A binder to the NrdH-like glutaredoxin faced a chemically mixed site, where charged and amide side chains and exposed loop backbone lay beside aliphatic and aromatic groups. Covering such a surface meant displacing water from polar and nonpolar atoms alike, within the geometry that a 65-residue minibinder allowed.

The target sequence was: MTTPITLWTKPNCVQCNAVKRRLVEGLTHQANLSPEQVKQDWQRLIELGRVQEFDLTEPEHADTLKYFKEVLGYSSAPVTEYKNSAVPDMNFPGYNPAEIDKMIERWKSDHEADAARS

The starting binder sequence was: SSPALERELFDKLDEVVKKYGLEEIDDAAQAVIKDFPDVTGKFTEAQLDLLFIEYAKRNGLKMPQ

In silico complex, binder last:
């Protein structure tokens, strides 16, 4: 049982690709993955409930896009988000390796602690 | 990747940006891969994405931030 890291993307997105790769490699403890392996492992992480991906350009996400732009001041995709009720929300725009790594470590810590309590 | 290969990629990015009047790195990346596959094919996907981000920072192209 996991609370996912959420990647808010758009089509044709250079920074989205870079974030996705770093998330896959960090969450699976792998390095130097091929593009096909990144794609396969991303789908596996989705199936396991560890990540999820939403397209910000879909009409159903218009309110979320507006919130990122108008409230958080984030002008475009990607936005990476991790919301767990036991900790402050984490989010950041664009490709930021320090923020990605911090979010991965927080995710691992939260889910190791939850497993220990179950 | 070598500095000479990276300079060649950036030169081709300059070329497509000027040719098509592009304002955003995502459009420039799509165009340079389409127009110059012999240059972009010398890099891995990971290398290209990071170099595209660096190019945009240096040249003031729009990026999602």
């Amino acid at each position: 049982m996991t609370t996912p890291i959420t990647l808010w993307t758009k089509p044709n997105c250079v920074q989205c690709n870079a974030v996705k790769r770093r998330l896959v490699e960090g969450l699976t403890h792998q390095a130097n993955l091929s593009p096909e392996q990144v794609k396969q492992d991303w789908q596996r992480l989705i199936e396991l409930g560890r990540v999820q991906e939403f397209d910000l350009t879909e009409p159903e996400h218009a309110d979320t896009l507006k919130y990122f732009k108008e409230v958080l001041g984030y002008s475009s995709a990607p936005v990476t988000e991790y919301k767990n009720s036991a900790v402050p929300d984490m989010n950041f725009p664009g490709y930021n390796p320090a923020e990605i790594d911090k979010m991965i470590e927080r995710w691992k810590s939260d889910h190791e602690a939850d497993a220990a309590r179950s | 990747s070598s500095p000479a290969l990276e300079r060649e990629l950036f030169d081709k990015l300059d070329e497509v940006v000027k040719k098509y009047g592009l304002e955003e790195i995502d459009d420039a990346a799509q165009a340079v891969i389409k127009d110059f596959p012999d240059v972009t094919g010398k890099f891995t996907e990971a290398q290209l994405d990071l170099l595209f981000i660096e190019y945009a920072k240096r040249n003031g192209l729009k990026m999602p931030q």

All structures and all gains or losses in binding were computational predictions, and none was checked by experiment.

In the starting model, binder D26 and Q30 on helix 2 met the target around N12, helix 4 lay against target V14, Q15, R21 and Y95, and the C-terminal tail reached target S75 and S76. Each mutant was made from, and compared with, the best design at that point, termed the parent sequence. All replacements were in the binder.

The mutant combining E24D, Q47E and L50D had lower predicted affinity than the starting sequence. Binder L50 had rested against target Y95, whereas loop residue E24 and helix 4 residue Q47 had no lasting contact with the target. The mutant could not be placed reliably. Exchanging a hydrocarbon for a carboxylate beside an aromatic ring was a plausible cause, although the replacements were not separated.

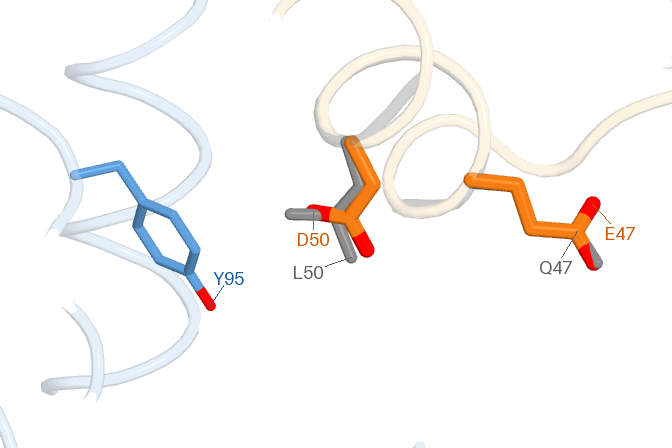
L50D and Q47E near target Y95, with the mutant overlaid on the parent pose, old side chains in gray, new ones in orange and target residues in blue. Here and below, any dashes link polar atoms that lie close in one sampled model; some don't hold up in repeat predictions, and the text doesn't count them.

Q65L, at the C terminus, raised predicted affinity greatly, and this mutant became the parent sequence. The glutamine had been held through backbone hydrogen bonds to target S75. Leucine retained the backbone-to-backbone bond and settled among target L56, L65, K69, S75, S76 and A77, while the backbone of binder P64 gained a hydrogen bond to target K10. The nonpolar side chain probably anchored the tail by burying aliphatic surface without the cost of dehydrating an amide.

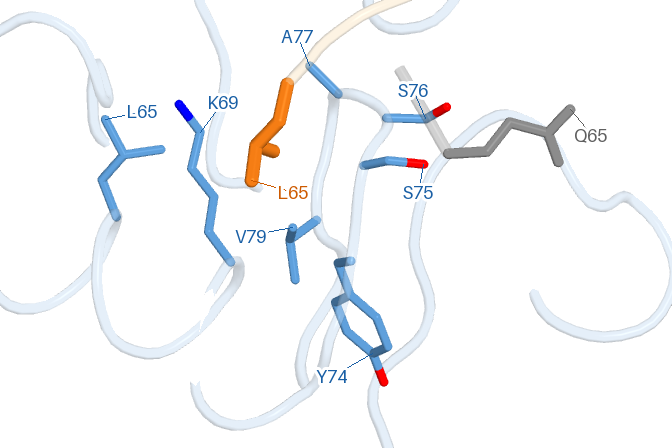
Q65L among target L65, K69, Y74, S75, S76, A77 and V79, with the earlier binder overlaid on the new pose.

The helix 4 replacement L50F was strongly disfavored by the calculation. Leucine had leaned on target Y95, but phenylalanine formed no persistent contact with the target. Although aromatic rings can associate well, the helix apparently could not present this larger, flatter group to the tyrosine at a useful angle.

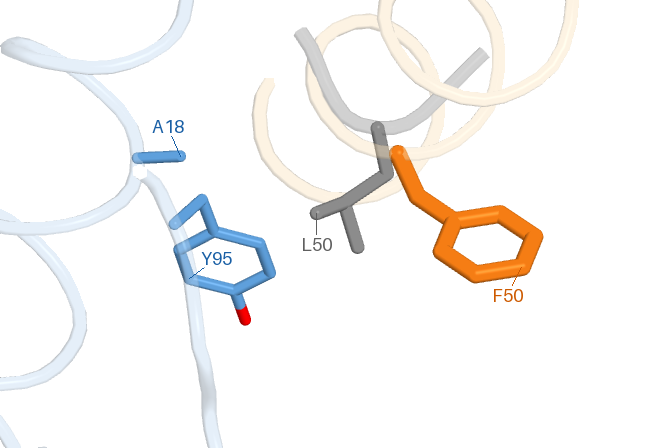
L50F with target A18 and Y95.

Together, I25R, I53N and L65F gave much lower predicted affinity. Binder R25, at a previously unengaged helix 2 position, hydrogen-bonded to target Q15. Binder N53 gave up the isoleucine's contacts with target V14, Q15 and Y95 for a hydrogen bond to target S76. Binder F65 stayed in the tail's pocket, reaching target Y74 and V79 but leaving K69. The whole binder also shifted, and its D26 lost a hydrogen bond to the target V14 backbone. The new polar contacts may have been poor compensation for the lost nonpolar packing, but no single replacement could be blamed.

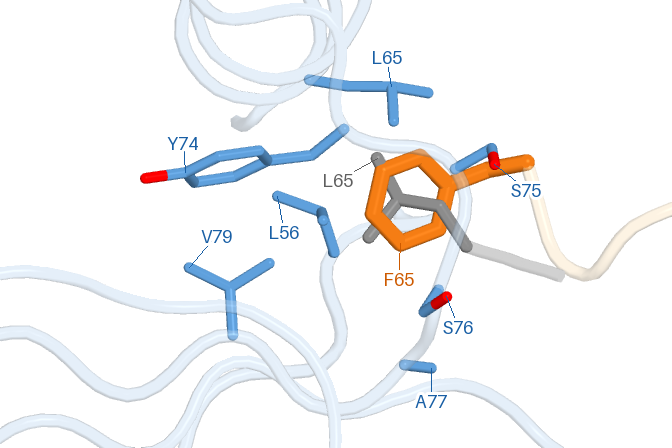
L65F surrounded by target L56, L65, Y74, S75, S76, A77 and V79.

Predicted affinity also fell sharply with D49H in helix 4. The aspartate had only grazed target V14, N17 and A18. Histidine pressed more closely on target V14 and N17, and binder E45 gained a salt bridge to target R21. These added contacts did not explain the loss.

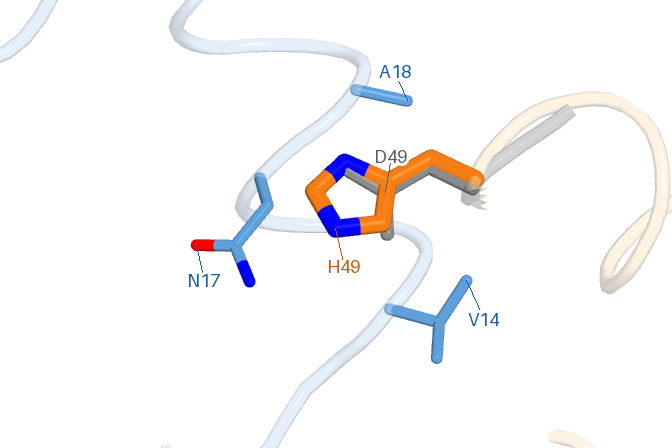
D49H beside target V14, N17 and A18.

A46E, a turn earlier on the same helix, was heavily disfavored by the calculation. Both alanine and glutamate lay against target R21, but the new carboxylate also came close to target E25. Repulsion between the acids probably outweighed any attraction to the arginine, so the nearest target charge alone was a poor guide to what suited this position.

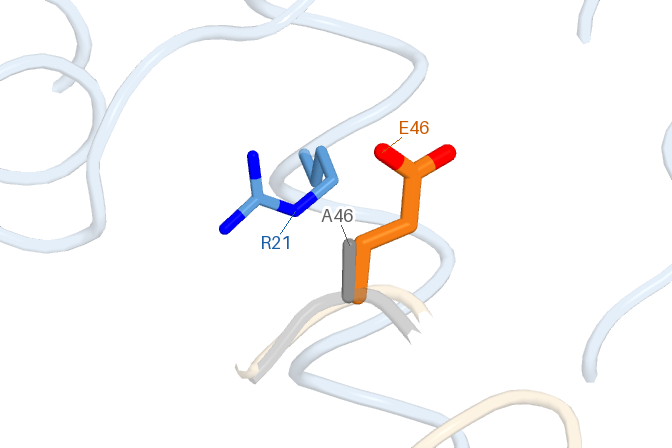
A46E next to target R21.

The mutant carrying D26E, E45R and P64R was predicted to bind far more weakly. Binder E26 kept the hydrogen bond to the target V14 backbone but lost the aspartate's salt bridge to target K10 and its contact with N12. On helix 4, R45 merely brushed target N17, where E45 had met target P35. In the tail, R64 preserved the backbone bond to target K10, and binder L65 exchanged target L56 for Y74. The longer acid may have fitted the loop poorly, and removing proline may have loosened the tail, but their effects were confounded.

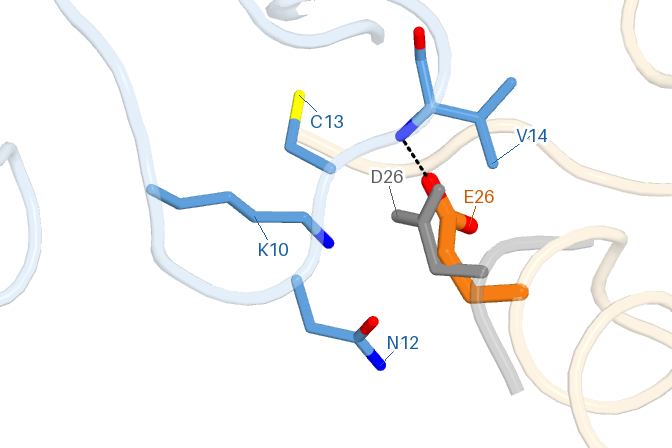
D26E with target K10, N12, C13 and V14.

With I53W alone, predicted affinity was much lower. Isoleucine had fitted between target V14, Q15 and Y95, and the tryptophan mutant yielded no dependable bound arrangement. The indole was probably too bulky for the space between helix 4 and the target.

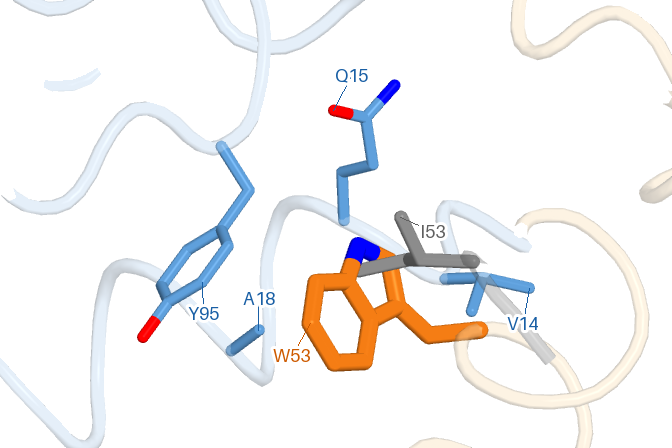
I53W with target V14, Q15, A18 and Y95.

The calculation strongly disfavored the combination of D26S, D27L and E45R. In the parent sequence, binder D26 engaged target K10, N12, C13 and the V14 backbone, its neighbor D27 lightly touched target N12, and binder E45 met target P35. The mutant's position was too uncertain to assign contacts. Serine may have been too short to replace the aspartate, although the other replacements could also have contributed.

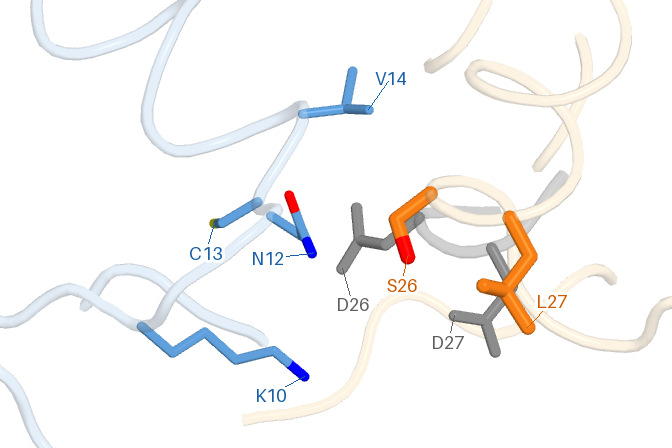
D26S and D27L near target K10, N12, C13 and V14.

M63L, in the tail, lowered predicted affinity. Like methionine, leucine contacted target Q15 and hydrogen-bonded through its backbone to target S76, but binder L65 no longer reached target L56. The branched side chain may have altered how the tail lay, with the cost appearing further along the chain.

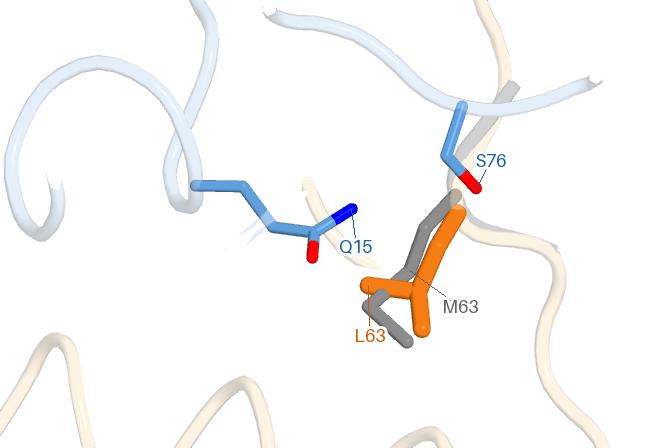
M63L beside target Q15 and S76.

Q30R on helix 2 left predicted affinity essentially unchanged, and the parent sequence was retained. Glutamine had made only glancing contact with target N12 in this background, whereas arginine lay more fully against it. The closer approach to this polar side chain appeared to offer little net benefit.

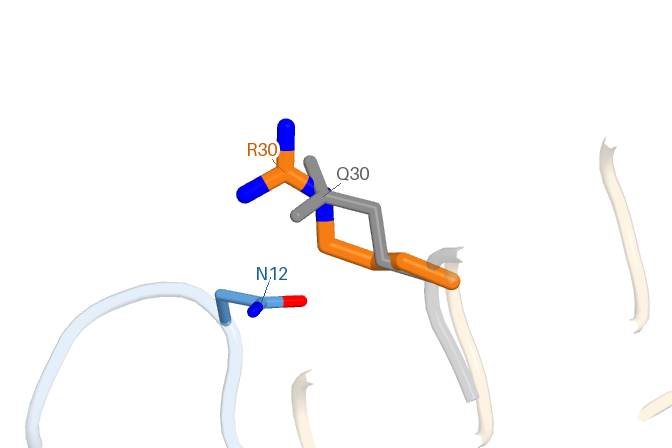
Q30R next to target N12.

A mutant with L5E, I33K and L65Q showed a large drop in predicted affinity. Binder positions 5 and 33, on helices 1 and 2, had no stable target contact before or after. The restored glutamine kept the backbone bond to target S75 and lay against target L65, K69, S76 and A77, but no longer packed against L56 or S75. The result was consistent with a preference for leucine in this pocket, though placing charges at formerly hydrophobic positions might also have disturbed the binder's fold.

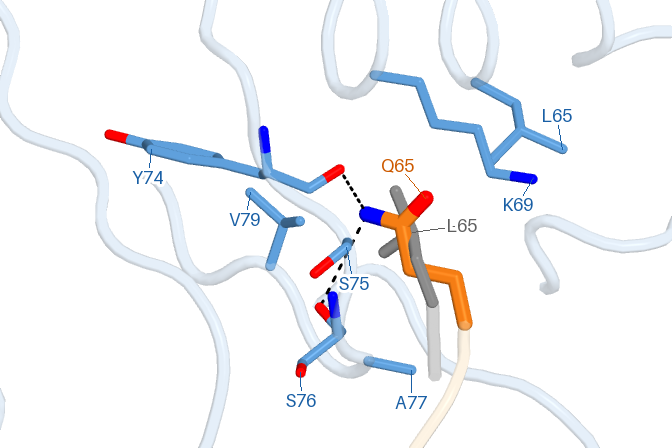
L65Q among target L65, K69, Y74, S75, S76, A77 and V79.

D26H, A46E and I53M, introduced together, were strongly disfavored by the calculation. The original residues had contacted the target loop around N12, target R21, and the target patch of V14, Q15 and Y95, respectively. No trustworthy model of the new complex emerged. A46E had already been unfavorable alone, so this mutant revealed little about histidine or methionine.

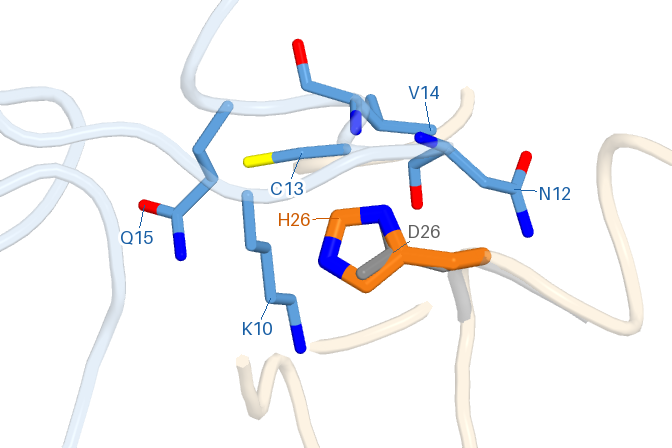
D26H near target K10, N12, C13, V14 and Q15, with the mutant overlaid on the parent pose.

On its own, I53M gave far lower predicted affinity. Methionine still met target Q15 and Y95 and added A18, but it lost target V14. Hydrophobicity alone therefore seemed insufficient. The compact, β-branched isoleucine probably matched this patch better than either a flexible chain or the large ring tried earlier.

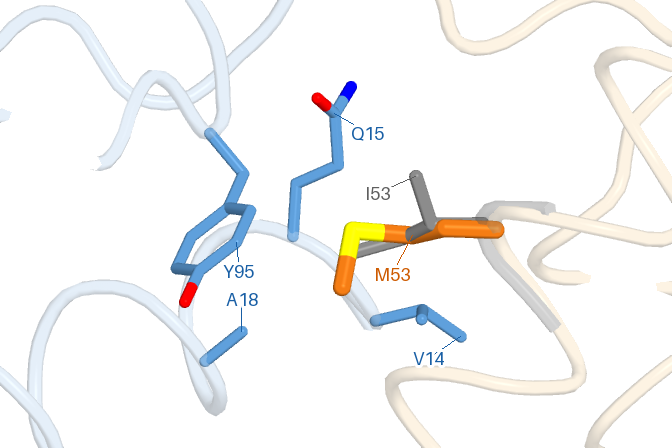
I53M with target V14, Q15, A18 and Y95.

The combination of E24D, D26N and F43L was favored by the calculation and became the parent sequence, with Q65L carried forward. Binder loop positions 24 and 43 made no sustained target contact in either form. Binder N26 lost the salt bridge to target K10 but remained against N12 and C13, and it hydrogen-bonded to the backbone of target N12 as well as V14. Asparagine is close to aspartate in size but can both donate and accept hydrogen bonds, which may have suited the exposed backbone. The gain could not be assigned to it alone, since the loop replacements might have acted indirectly.

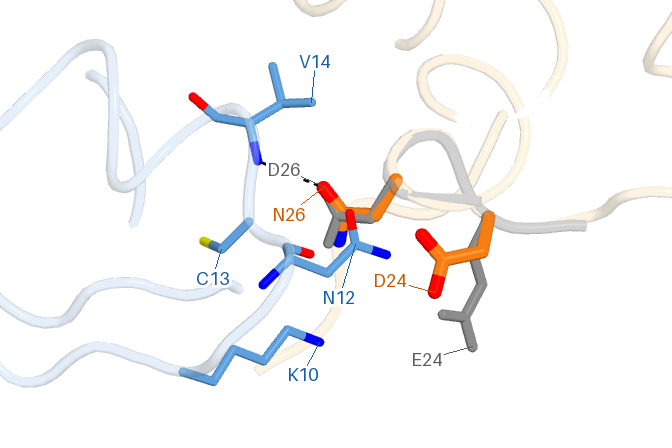
D26N and E24D with target K10, N12, C13 and V14.

Relative to this new parent sequence, N26Y reduced predicted affinity greatly. Asparagine had nestled against target N12 and C13 while bonding to the nearby backbone, and with tyrosine no reliable binding mode was found. The ring was probably too large, and its hydroxyl too distant from the helix, to reproduce those short-range interactions.

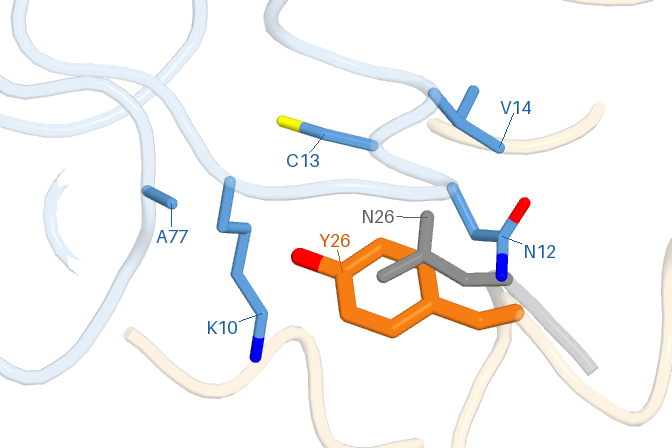
N26Y with target K10, N12, C13, V14 and A77.

Predicted affinity was far lower for the mutant bearing E45L, P64Y and L65E. In the parent sequence, binder E45 met target P35, the P64 backbone bonded to target K10 and A77, and binder L65 filled the tail's pocket. The new contacts could not be established. Burying a carboxylate in place of leucine was a likely penalty, even with target K69 nearby, but it was not isolated from the other changes.

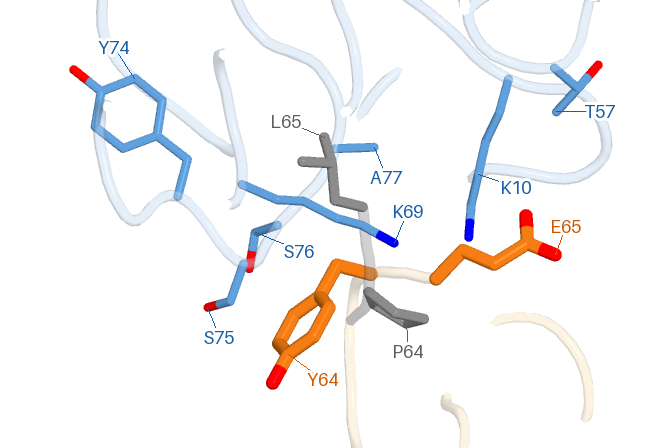
L65E and P64Y near target K10, T57, K69 and Y74 to A77, with the mutant overlaid on the parent pose.

Combining A29F, A46W and I53L was heavily disfavored by the calculation. Binder A29 on helix 2 had just reached target V14, binder A46 had lain against target R21, and binder I53 had covered target V14, Q15 and Y95. The mutant had no well-defined placement. Large rings in place of both alanines may have held the helices away from the target, and the effect of leucine at position 53 remained unresolved.

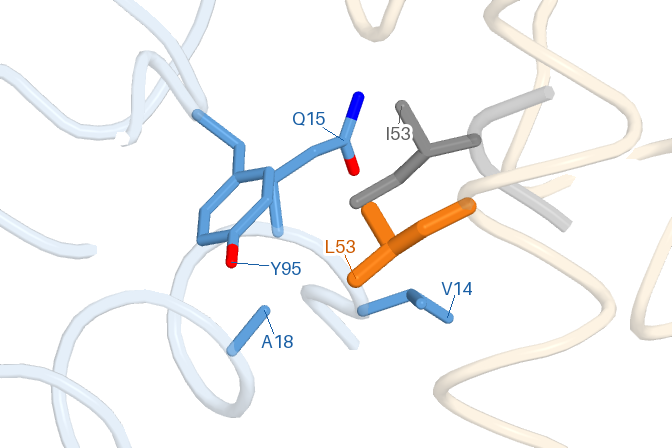
I53L with target V14, Q15, A18 and Y95.

The best design overall carried E24D, D26N, F43L and Q65L. Its predicted affinity was much higher than that of the starting binder, and its interface was modelled with confidence.

Its sequence was: SSPALERELFDKLDEVVKKYGLEDINDAAQAVIKDFPDVTGKLTEAQLDLLFIEYAKRNGLKMPL

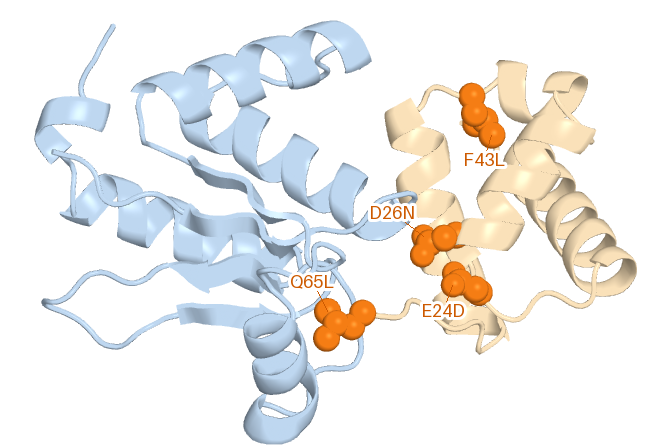
The whole final complex, with the target in pale blue, the binder in pale orange and side chains that differed from the start as orange spheres.

Taken together, the predictions favored a binder that held this target through its tail, helix 4 and helix 2. In the tail, they favored leucine at binder position 65, set against target L65, K69 and S75 to A77, and this was the only gain traced to a single replacement. Backbone hydrogen bonds from binder residues 63 to 65 accompanied that contact, and methionine was preferred to leucine at 63. On helix 4, they favored aliphatic side chains of closely matched shape, with binder L50 against target Y95 and binder I53 against target V14, Q15 and Y95, supported by alanine at 46 and aspartate at 49. On helix 2, they favored a short polar residue at 26 that could bond to the target backbone, either aspartate or, in the best design, asparagine, while position 30 accepted glutamine or arginine.

The predictions argued against aromatic residues at binder positions 26, 50 and 53, methionine at 53, histidine at 49, and glutamate at 46 near target E25. On the less direct evidence of combined replacements, they also argued against polar or acidic side chains at binder positions 50 and 53 and a charge at 65.